The site on this bacterial pyridoxamine 5'-phosphate oxidase family protein mixes aromatic rings and prolines with polar loops and charges of both signs. A binder, here an 89-residue helical minibinder, faces the problem of covering greasy surface while accommodating the polar groups beside it. Every structure described below, and every gain, loss or tie, is computed rather than measured.

Target sequence: MNDDVDKILRENRYATVSTVDSEGKPWAAPVWYVYDDDMNIYWWSPSLSQHSKNIKQNANVYITIFDSKVKEGDGIGLYVRAVAREVNDSELDVAINSYNNSTEIFKLSRDNCTANAPTRLYVAVPSESWLNRGKDEGEFYIDFREEVR

Starting binder: NIDEALLEFLIQFVKKFIDAIKKDKDEDYDEIADQLEELVDKNSTSSDFEEFLKELIDILDEFGDVFDDNKDLKRAFEQLKAFAFSFAN

Modelled complex:
């Protein structure tokens, strides 16, 4: 994993997950995330929330991770195009353990993620990702996106 | 049913957060702890999930800075807030 990508993922806790509804319109929801070494992004959400329903009918998502509390010009954002889905049964124990390491109080079990539970763990598998970069060019500061992996 | 199950999970998480605040024994947290306890108590027997969620979000927004000097409680506070917003969206 790129060192700047790992730093951003390690130093943040919220991601914005942008989804597409049944009419093709964008929707955005904040999630508490964890991640793995392959940059897969995981979160826990109600399966009947609007963003979860959107994912079920269109798995294409766009994920933004950006710390808005840094001073202007110092912020680095991570932008990820991904395919999202529910974590399947064979992946679930590993994903639960990873999620539970992100918290001291709010521990999940399989009962929160399977069968009759109203909630599931989700995973976004990245296809493309970018960092925002900036540089001085004469008297202008130029923003651009650098593709990373 | 589904709303009752979501409410039950959220009440359990709020109770765990209240317990964590009380173990810290910092009187700066007494007011948010009291408001969260009152919210849980009035919803202990029957409840409207959307009203509970609205009231929870209002409490969390009012006390947004209370835990700035306590990283572990701040992390838990932010996670509870993320659950509330995610459950609303």
């Amino acid at each position: 994993m790129n060192d700047d990508v790992d730093k951003i993922l390690r130093e943040n806790r919220y991601a914005t997950v942008s989804t597409v509804d049944s009419e093709g319109k964008p929707w955005a929801a904040p999630v508490w995330y964890v991640y793995d070494d392959d940059m897969n992004i995981y979160w826990w959400s109600p399966s009947l929330s609007q963003h979860s329903k959107n994912i079920k009918q269109n798995a294409n998502v766009y994920i933004t991770i950006f710390d808005s509390k840094v001073k202007e010009g110092d912020g680095i954002g991570l932008y990820v195009r991904a395919v999202a889905r529910e974590v399947n049964d064979s992946e679930l124990d590993v994903a639960i353990n990873s999620y539970n390491n992100s918290t001291e109080i709010f521990k999940l079990s399989r009962d929160n993620c399977t069968a009759n539970a109203p909630t599931r763990l989700y995973v976004a598998v990245p296809s493309e990702s970018w960092l925002n970069r900036g540089k001085d060019e004469g008297e202008f500061y130029i923003d651009f996106r650098e593709e990373v992996r | 049913n589904i709303d009752e199950a979501l409410l039950e999970f959220l009440i359990q998480f709020v109770k765990k957060f209240i317990d964590a605040i009380k173990k810290d024994k910092d009187e700066d947290y007494d007011e948010i702890a009291d408001q969260l306890e009152e919210l849980v108590d009035k919803n202990s027997t029957s409840s409207d999930f959307e009203e509970f969620l609205k009231e929870l979000i209002d409490i969390l927004d009012e006390f947004g800075d209370v835990f700035d000097d306590n990283k572990d409680l701040k992390r838990a506070f932010e996670q509870l807030k993320a659950f509330a917003f995610s459950f609303a969206n």

Each step mutates the best design so far, and its mutations carry forward only where stated.

## Step 1: Position 13

With glutamine in place of Phe13, the modelled interface deteriorates. The ring, on binder helix 1, lies against the target's Trp44 and Phe106, whereas glutamine reaches only Phe106. A polar amide is probably a poor partner for this aromatic patch.

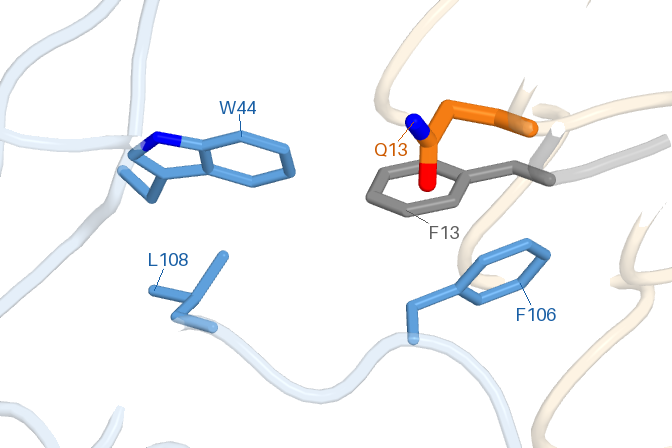
Glutamine in place of Phe13 near target Trp44 and Phe106, with the old side chain gray, the new one orange and target residues blue. The close-ups each come from a single predicted structure, whose polar contacts are dashed; the discussion ignores those that don't recur across predictions.

## Step 2: Positions 6, 13, 20 and 78

Methionines go in place of Leu6, Phe13 and Glu78, with leucine in place of Ala20, and the modelled interface deteriorates. Positions 13 and 20 keep their partners, but Met6 loses target Pro46, and Met78, on helix 4, lacks glutamate's side-chain hydrogen bond to target Tyr14. Either loss could contribute.

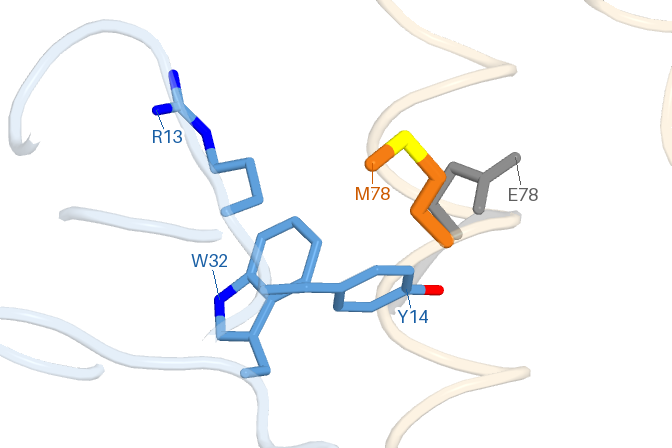
Methionine in place of Glu78, beside target Arg13, Tyr14 and Trp32.

## Step 3: Positions 20 and 79

Valine in place of Ala20 and isoleucine in place of Gln79 make the modelled interface deteriorate sharply. The binder can no longer be placed reliably, so its new contacts are unknown. Beforehand, Ala20 touches target Ile105, while Gln79 on helix 4 hydrogen-bonds to target Tyr99 and Thr103. Isoleucine cannot form those bonds, a plausible cause, though neither mutation is tested alone.

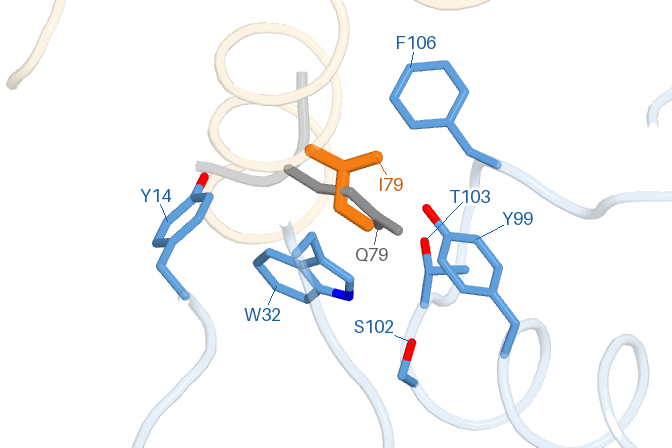
Isoleucine in place of Gln79, among target Trp32, Tyr99, Thr103 and Phe106.

## Step 4: Positions 9, 78, 79 and 87

This step puts glutamates in place of Phe9 and Gln79, arginine in place of Glu78 and leucine in place of Phe87. The modelled interface deteriorates severely, leaving no trustworthy arrangement to inspect. Originally Phe9 covers target Pro118 and Thr119, and Phe87 covers target Trp44 and Pro46. Removing both rings while bringing carboxylates toward largely nonpolar surface is probably costly.

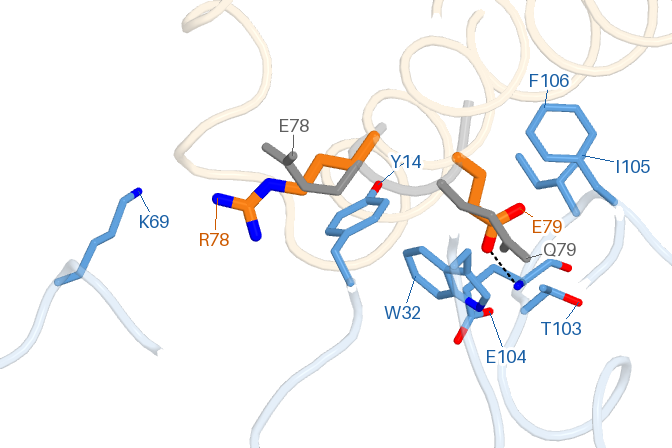
Glutamate in place of Gln79 and arginine in place of Glu78, near target Tyr14, Trp32 and Thr103.

## Step 5: Positions 75 and 76

With asparagine in place of Arg75 and glycine in place of Ala76, both on helix 4, the modelled interface improves. Arg75 sits near the like charge of target Arg13. Neutral asparagine removes that pairing, keeps contact with target Trp32 and hydrogen-bonds to the backbone of target Ser102 and Glu104. Glycine gives up most contact with target Ile105. Asparagine looks the likelier contributor, but the two are not separated. Both carry forward.

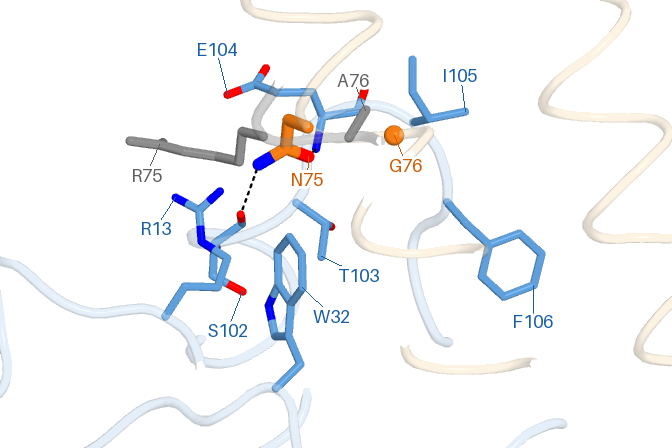
Asparagine in place of Arg75 and glycine in place of Ala76, with target Arg13, Ser102, Glu104 and Ile105.

## Step 6: Positions 79 and 89

Glutamate goes in place of Gln79 and histidine in place of Asn89, and the modelled interface deteriorates greatly. Glu79 still bonds to the backbone of target Phe106 but stops packing against that residue. At the binder's tip, Asn89 uses its backbone to hydrogen-bond with target Trp27 and His51, whereas histidine merely grazes Trp27. Binder Asn75 also loses its bonds, so the damage appears widespread.

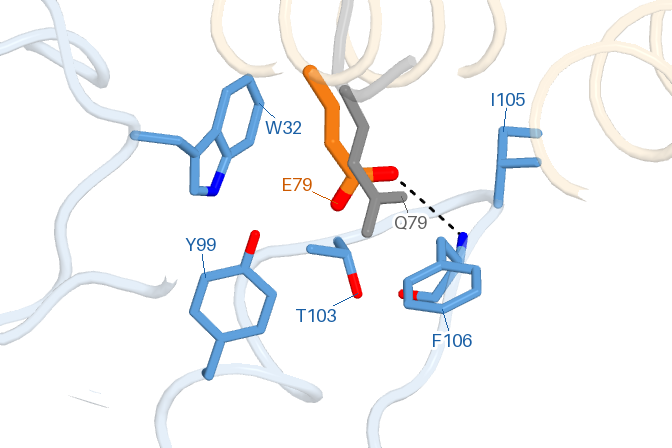
Glutamate in place of Gln79, near target Trp32, Thr103 and Phe106.

## Step 7: Positions 9, 13, 16 and 87

Methionines in place of Phe9 and Phe87, tyrosine in place of Phe13 and arginine in place of Lys16 leave the modelled interface essentially unchanged. Position 9 trades target Asn112 for Trp44 and Pro118, Tyr13 adds target Trp44, and the other two keep their partners. Each side chain retains its broad character, which may explain the tie. None is kept.

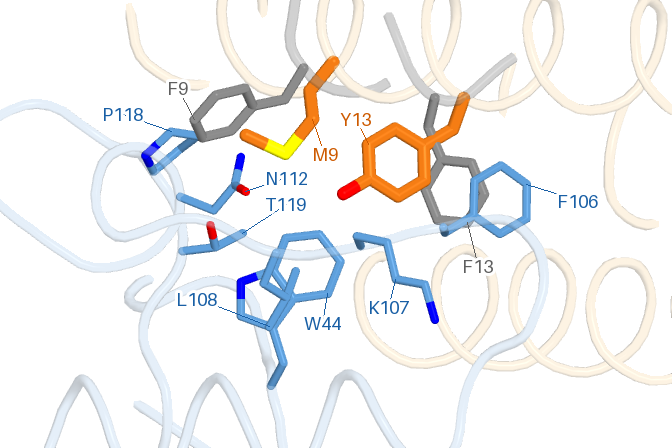
Methionine in place of Phe9 and tyrosine in place of Phe13, by target Trp44, Phe106, Asn112 and Pro118.

## Step 8: Position 55

Aspartate in place of Glu55 makes no appreciable difference to the modelled interface. This helix 3 position has no lasting contact with the target in either form, and its charge is preserved. Glutamate stays.

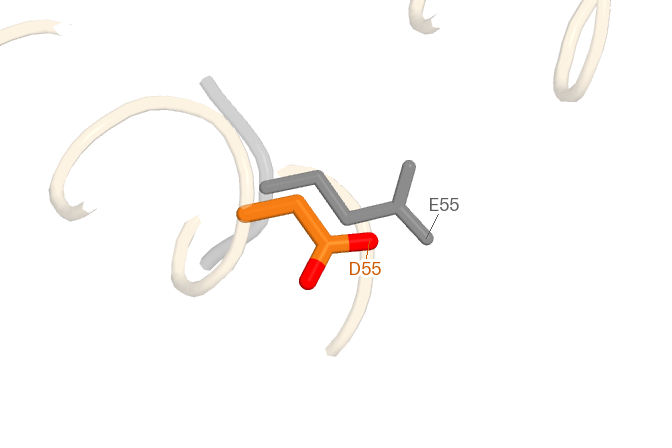
Aspartate in place of Glu55, with no target residue near enough to draw.

## Step 9: Positions 5 and 13

With glutamine in place of Ala5 and glutamate in place of Phe13, the modelled interface deteriorates. Gln5 newly reaches target Pro118, and Glu13 touches both target Trp44 and Phe106. Contact need not be favorable, however: a carboxylate against aromatic rings probably sheds water with little compensation. Binder Asn75 also loses its bond to target Glu104.

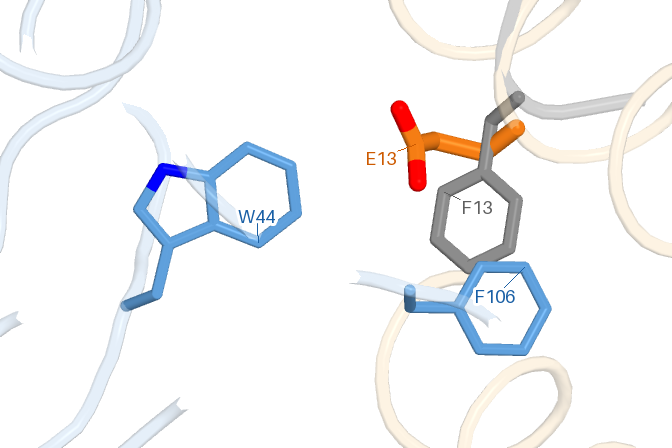
Glutamate in place of Phe13, beside target Trp44 and Phe106.

## Step 10: Positions 72, 78, 82 and 83

Helix 4 receives lysine in place of Asp72, phenylalanine in place of Glu78, glycine in place of Ala82 and leucine in place of Phe83. The modelled interface improves, and all four carry forward.

Lys72 ends a like-charge pairing with target Glu104 and also reaches Ile105. Phe78 gives up a side-chain hydrogen bond to lie against target Arg13 and Tyr14. Gly82 exchanges packing on target Tyr14 and Trp32 for a backbone hydrogen bond to Tyr14, while Leu83 holds target Trp44 but loses Thr119. Better charge matching and aromatic packing may both help, though their shares are unknown.

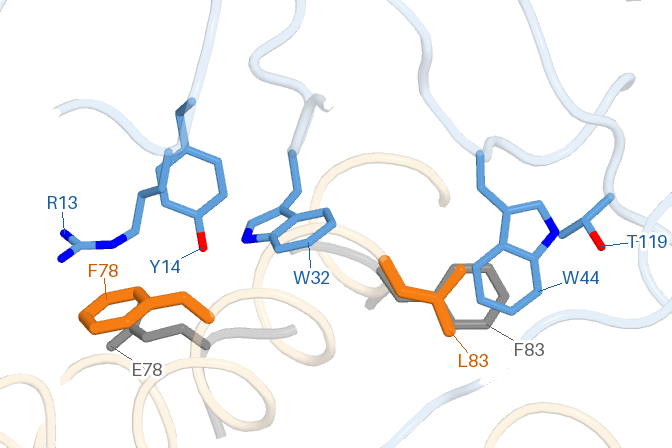
Phenylalanine in place of Glu78 and leucine in place of Phe83, with target Arg13, Tyr14 and Trp44.

## Step 11: Positions 17, 81, 85 and 87

Histidine goes in place of Phe17, leucines in place of Lys81 and Phe85, and methionine in place of Phe87. The modelled interface deteriorates markedly. Phe17 on helix 1 spans target Ile105 and Phe106, but the more polar histidine reaches only Ile105. The other mutated positions keep their contacts. Binder Leu80 also loses Phe106, and Gln79 its bond to target Tyr99, suggesting a looser fit around this loop.

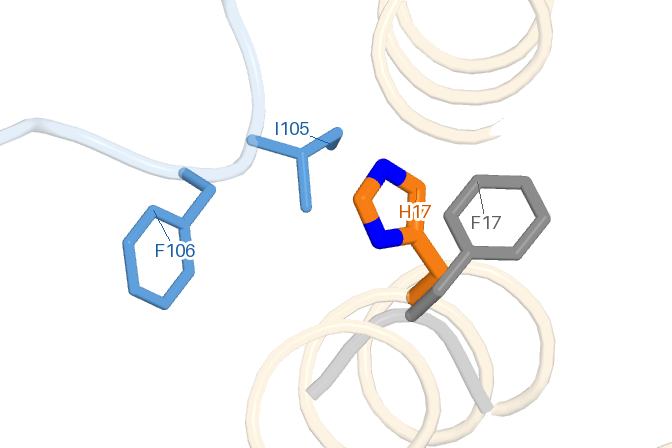
Histidine in place of Phe17, next to target Ile105 and Phe106.

## Step 12: Positions 20, 85, 87 and 89

Given valines in place of Ala20 and Asn89, leucine in place of Phe85 and isoleucine in place of Phe87, the modelled interface deteriorates. Val20 and Ile87 keep their partners, while Leu85 only brushes target Pro30. Val89 rests on target Ala29 and Pro30 without the hydrogen bonds to Trp27 and His51, perhaps because the binder's terminal backbone shifts.

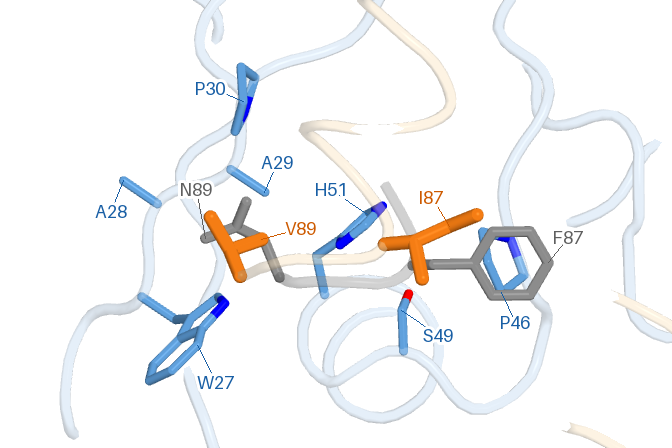
Valine in place of Asn89 and isoleucine in place of Phe87, near target Trp27, Ala29, Pro46 and His51.

## Step 13: Position 85

With leucine in place of Phe85 alone, the modelled interface improves, and the mutation is kept. Both side chains meet target Pro30 from helix 4, but binder Asn89 now touches that proline too, so the smaller residue may let the tip settle closer. The setbacks in steps 11 and 12 therefore probably arise from the accompanying mutations or their combination.

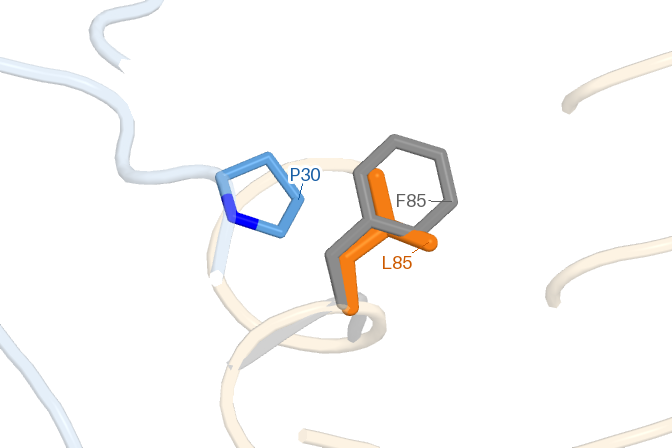
Leucine in place of Phe85, beside target Pro30.

## Step 14: Positions 10, 13, 72 and 75

This step puts methionine in place of Leu10, glutamine in place of Phe13, alanine in place of Lys72 and aspartate in place of Asn75. The modelled interface deteriorates. Position 10 still makes no sustained contact, Gln13 scarcely reaches target Trp44 and Phe106, and Ala72 loses target Ile105. Asp75 forms a salt bridge with target Arg13 but abandons the bonds to Ser102 and Glu104. The bridge apparently cannot offset these combined losses.

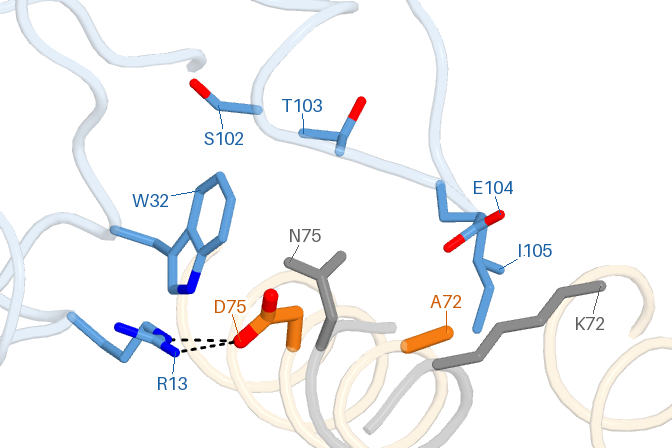
Aspartate in place of Asn75 and alanine in place of Lys72, with target Arg13, Glu104 and Ile105.

## Step 15: Positions 6, 17, 78 and 87

Phenylalanine in place of Leu6, aspartate in place of Phe17, isoleucine in place of Phe78 and histidine in place of Phe87 make the modelled interface deteriorate steeply. Phe6 adds target Pro46 and Thr119, and Ile78 swaps target Arg13 for Trp32. However, Asp17 loses target Phe106 and hardly meets Ile105, while His87 only skims Pro46. Uncovering these nonpolar surfaces plausibly outweighs the gains.

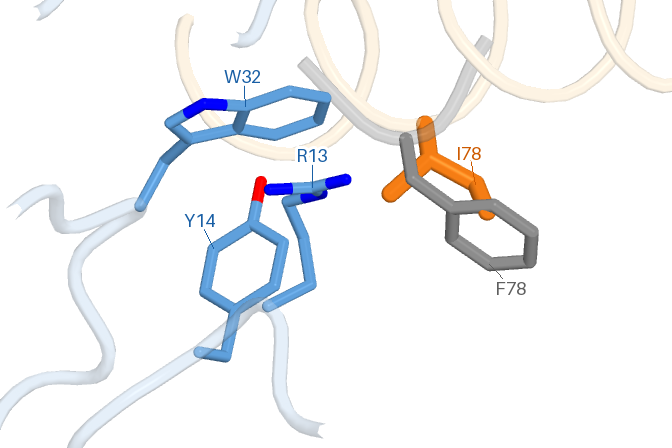
Isoleucine in place of Phe78, near target Arg13, Tyr14 and Trp32.

## Step 16: Position 80

When methionine goes in place of Leu80 on helix 4, the modelled interface deteriorates. Both residues lean on target Phe106, and binder Ser86 even gains a hydrogen bond to target Ser45, so the contacts do not explain the result.

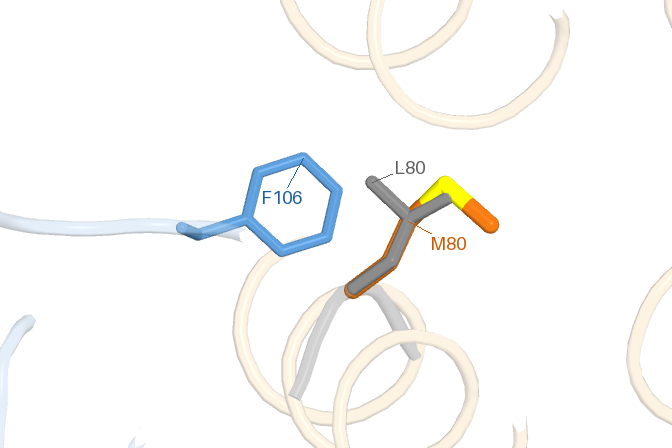
Methionine in place of Leu80, beside target Phe106.

## Step 17: Position 52

Alanine in place of Phe52 causes the modelled interface to deteriorate. Neither residue, on helix 3, touches the target consistently, and the contacts offer no explanation. Removing a large ring might weaken the binder's own fold.

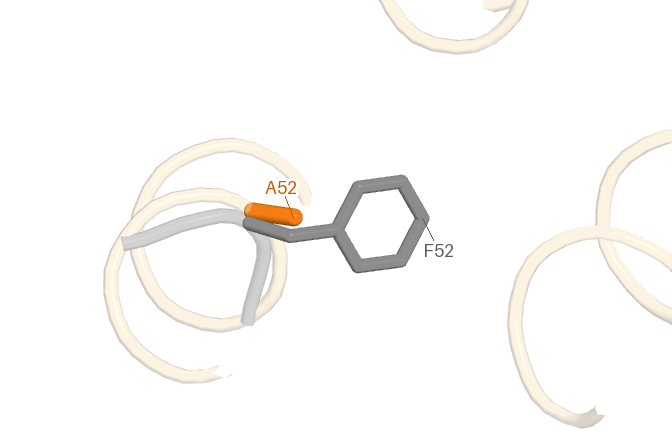
Alanine in place of Phe52, with no target residue within drawing distance.

## What the predictions favor

The best design overall comes from step 13: NIDEALLEFLIQFVKKFIDAIKKDKDEDYDEIADQLEELVDKNSTSSDFEEFLKELIDILDEFGDVFDDNKKLKNGFFQLKGLALSFAN

Its new residues are Lys72, Asn75, Gly76, Phe78, Gly82, Leu83 and Leu85, all on helix 4. Its interface is confidently modelled and greatly improved over the start.

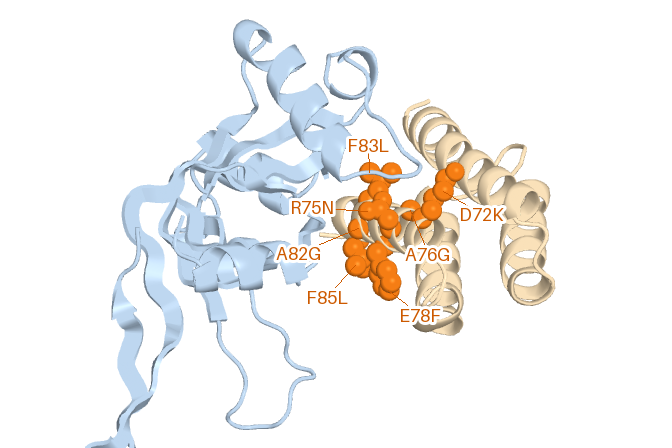
The final complex, with the target pale blue, the binder pale orange and side chains that differ from the start as orange spheres.

The predictions favor a nonpolar face on helices 1 and 4. Binder Phe9, Phe13, Phe17, Leu80 and Leu83 together cover target Trp44, Ile105, Phe106 and Pro118. Binder Phe78 and Phe87 meet target Tyr14 and Pro46 respectively. Shape also seems to count, since leucine is preferred to methionine at 80 and to phenylalanine at 85.

Around that face, they favor neutral amides at binder positions 75 and 79 for hydrogen bonding, and Asn89 with its backbone bonds to target Trp27 and His51. Lys72 beside target Glu104 and the glycines at 76 and 82 are supported only as parts of combinations.

The predictions argue against glutamine or glutamate at binder position 13 and against trimming Phe52 to alanine. On the less direct evidence of combined mutations, they also disfavor polar residues at 17, replacing Gln79 or Asn89, and charges at 72 and 75 that match their target neighbors.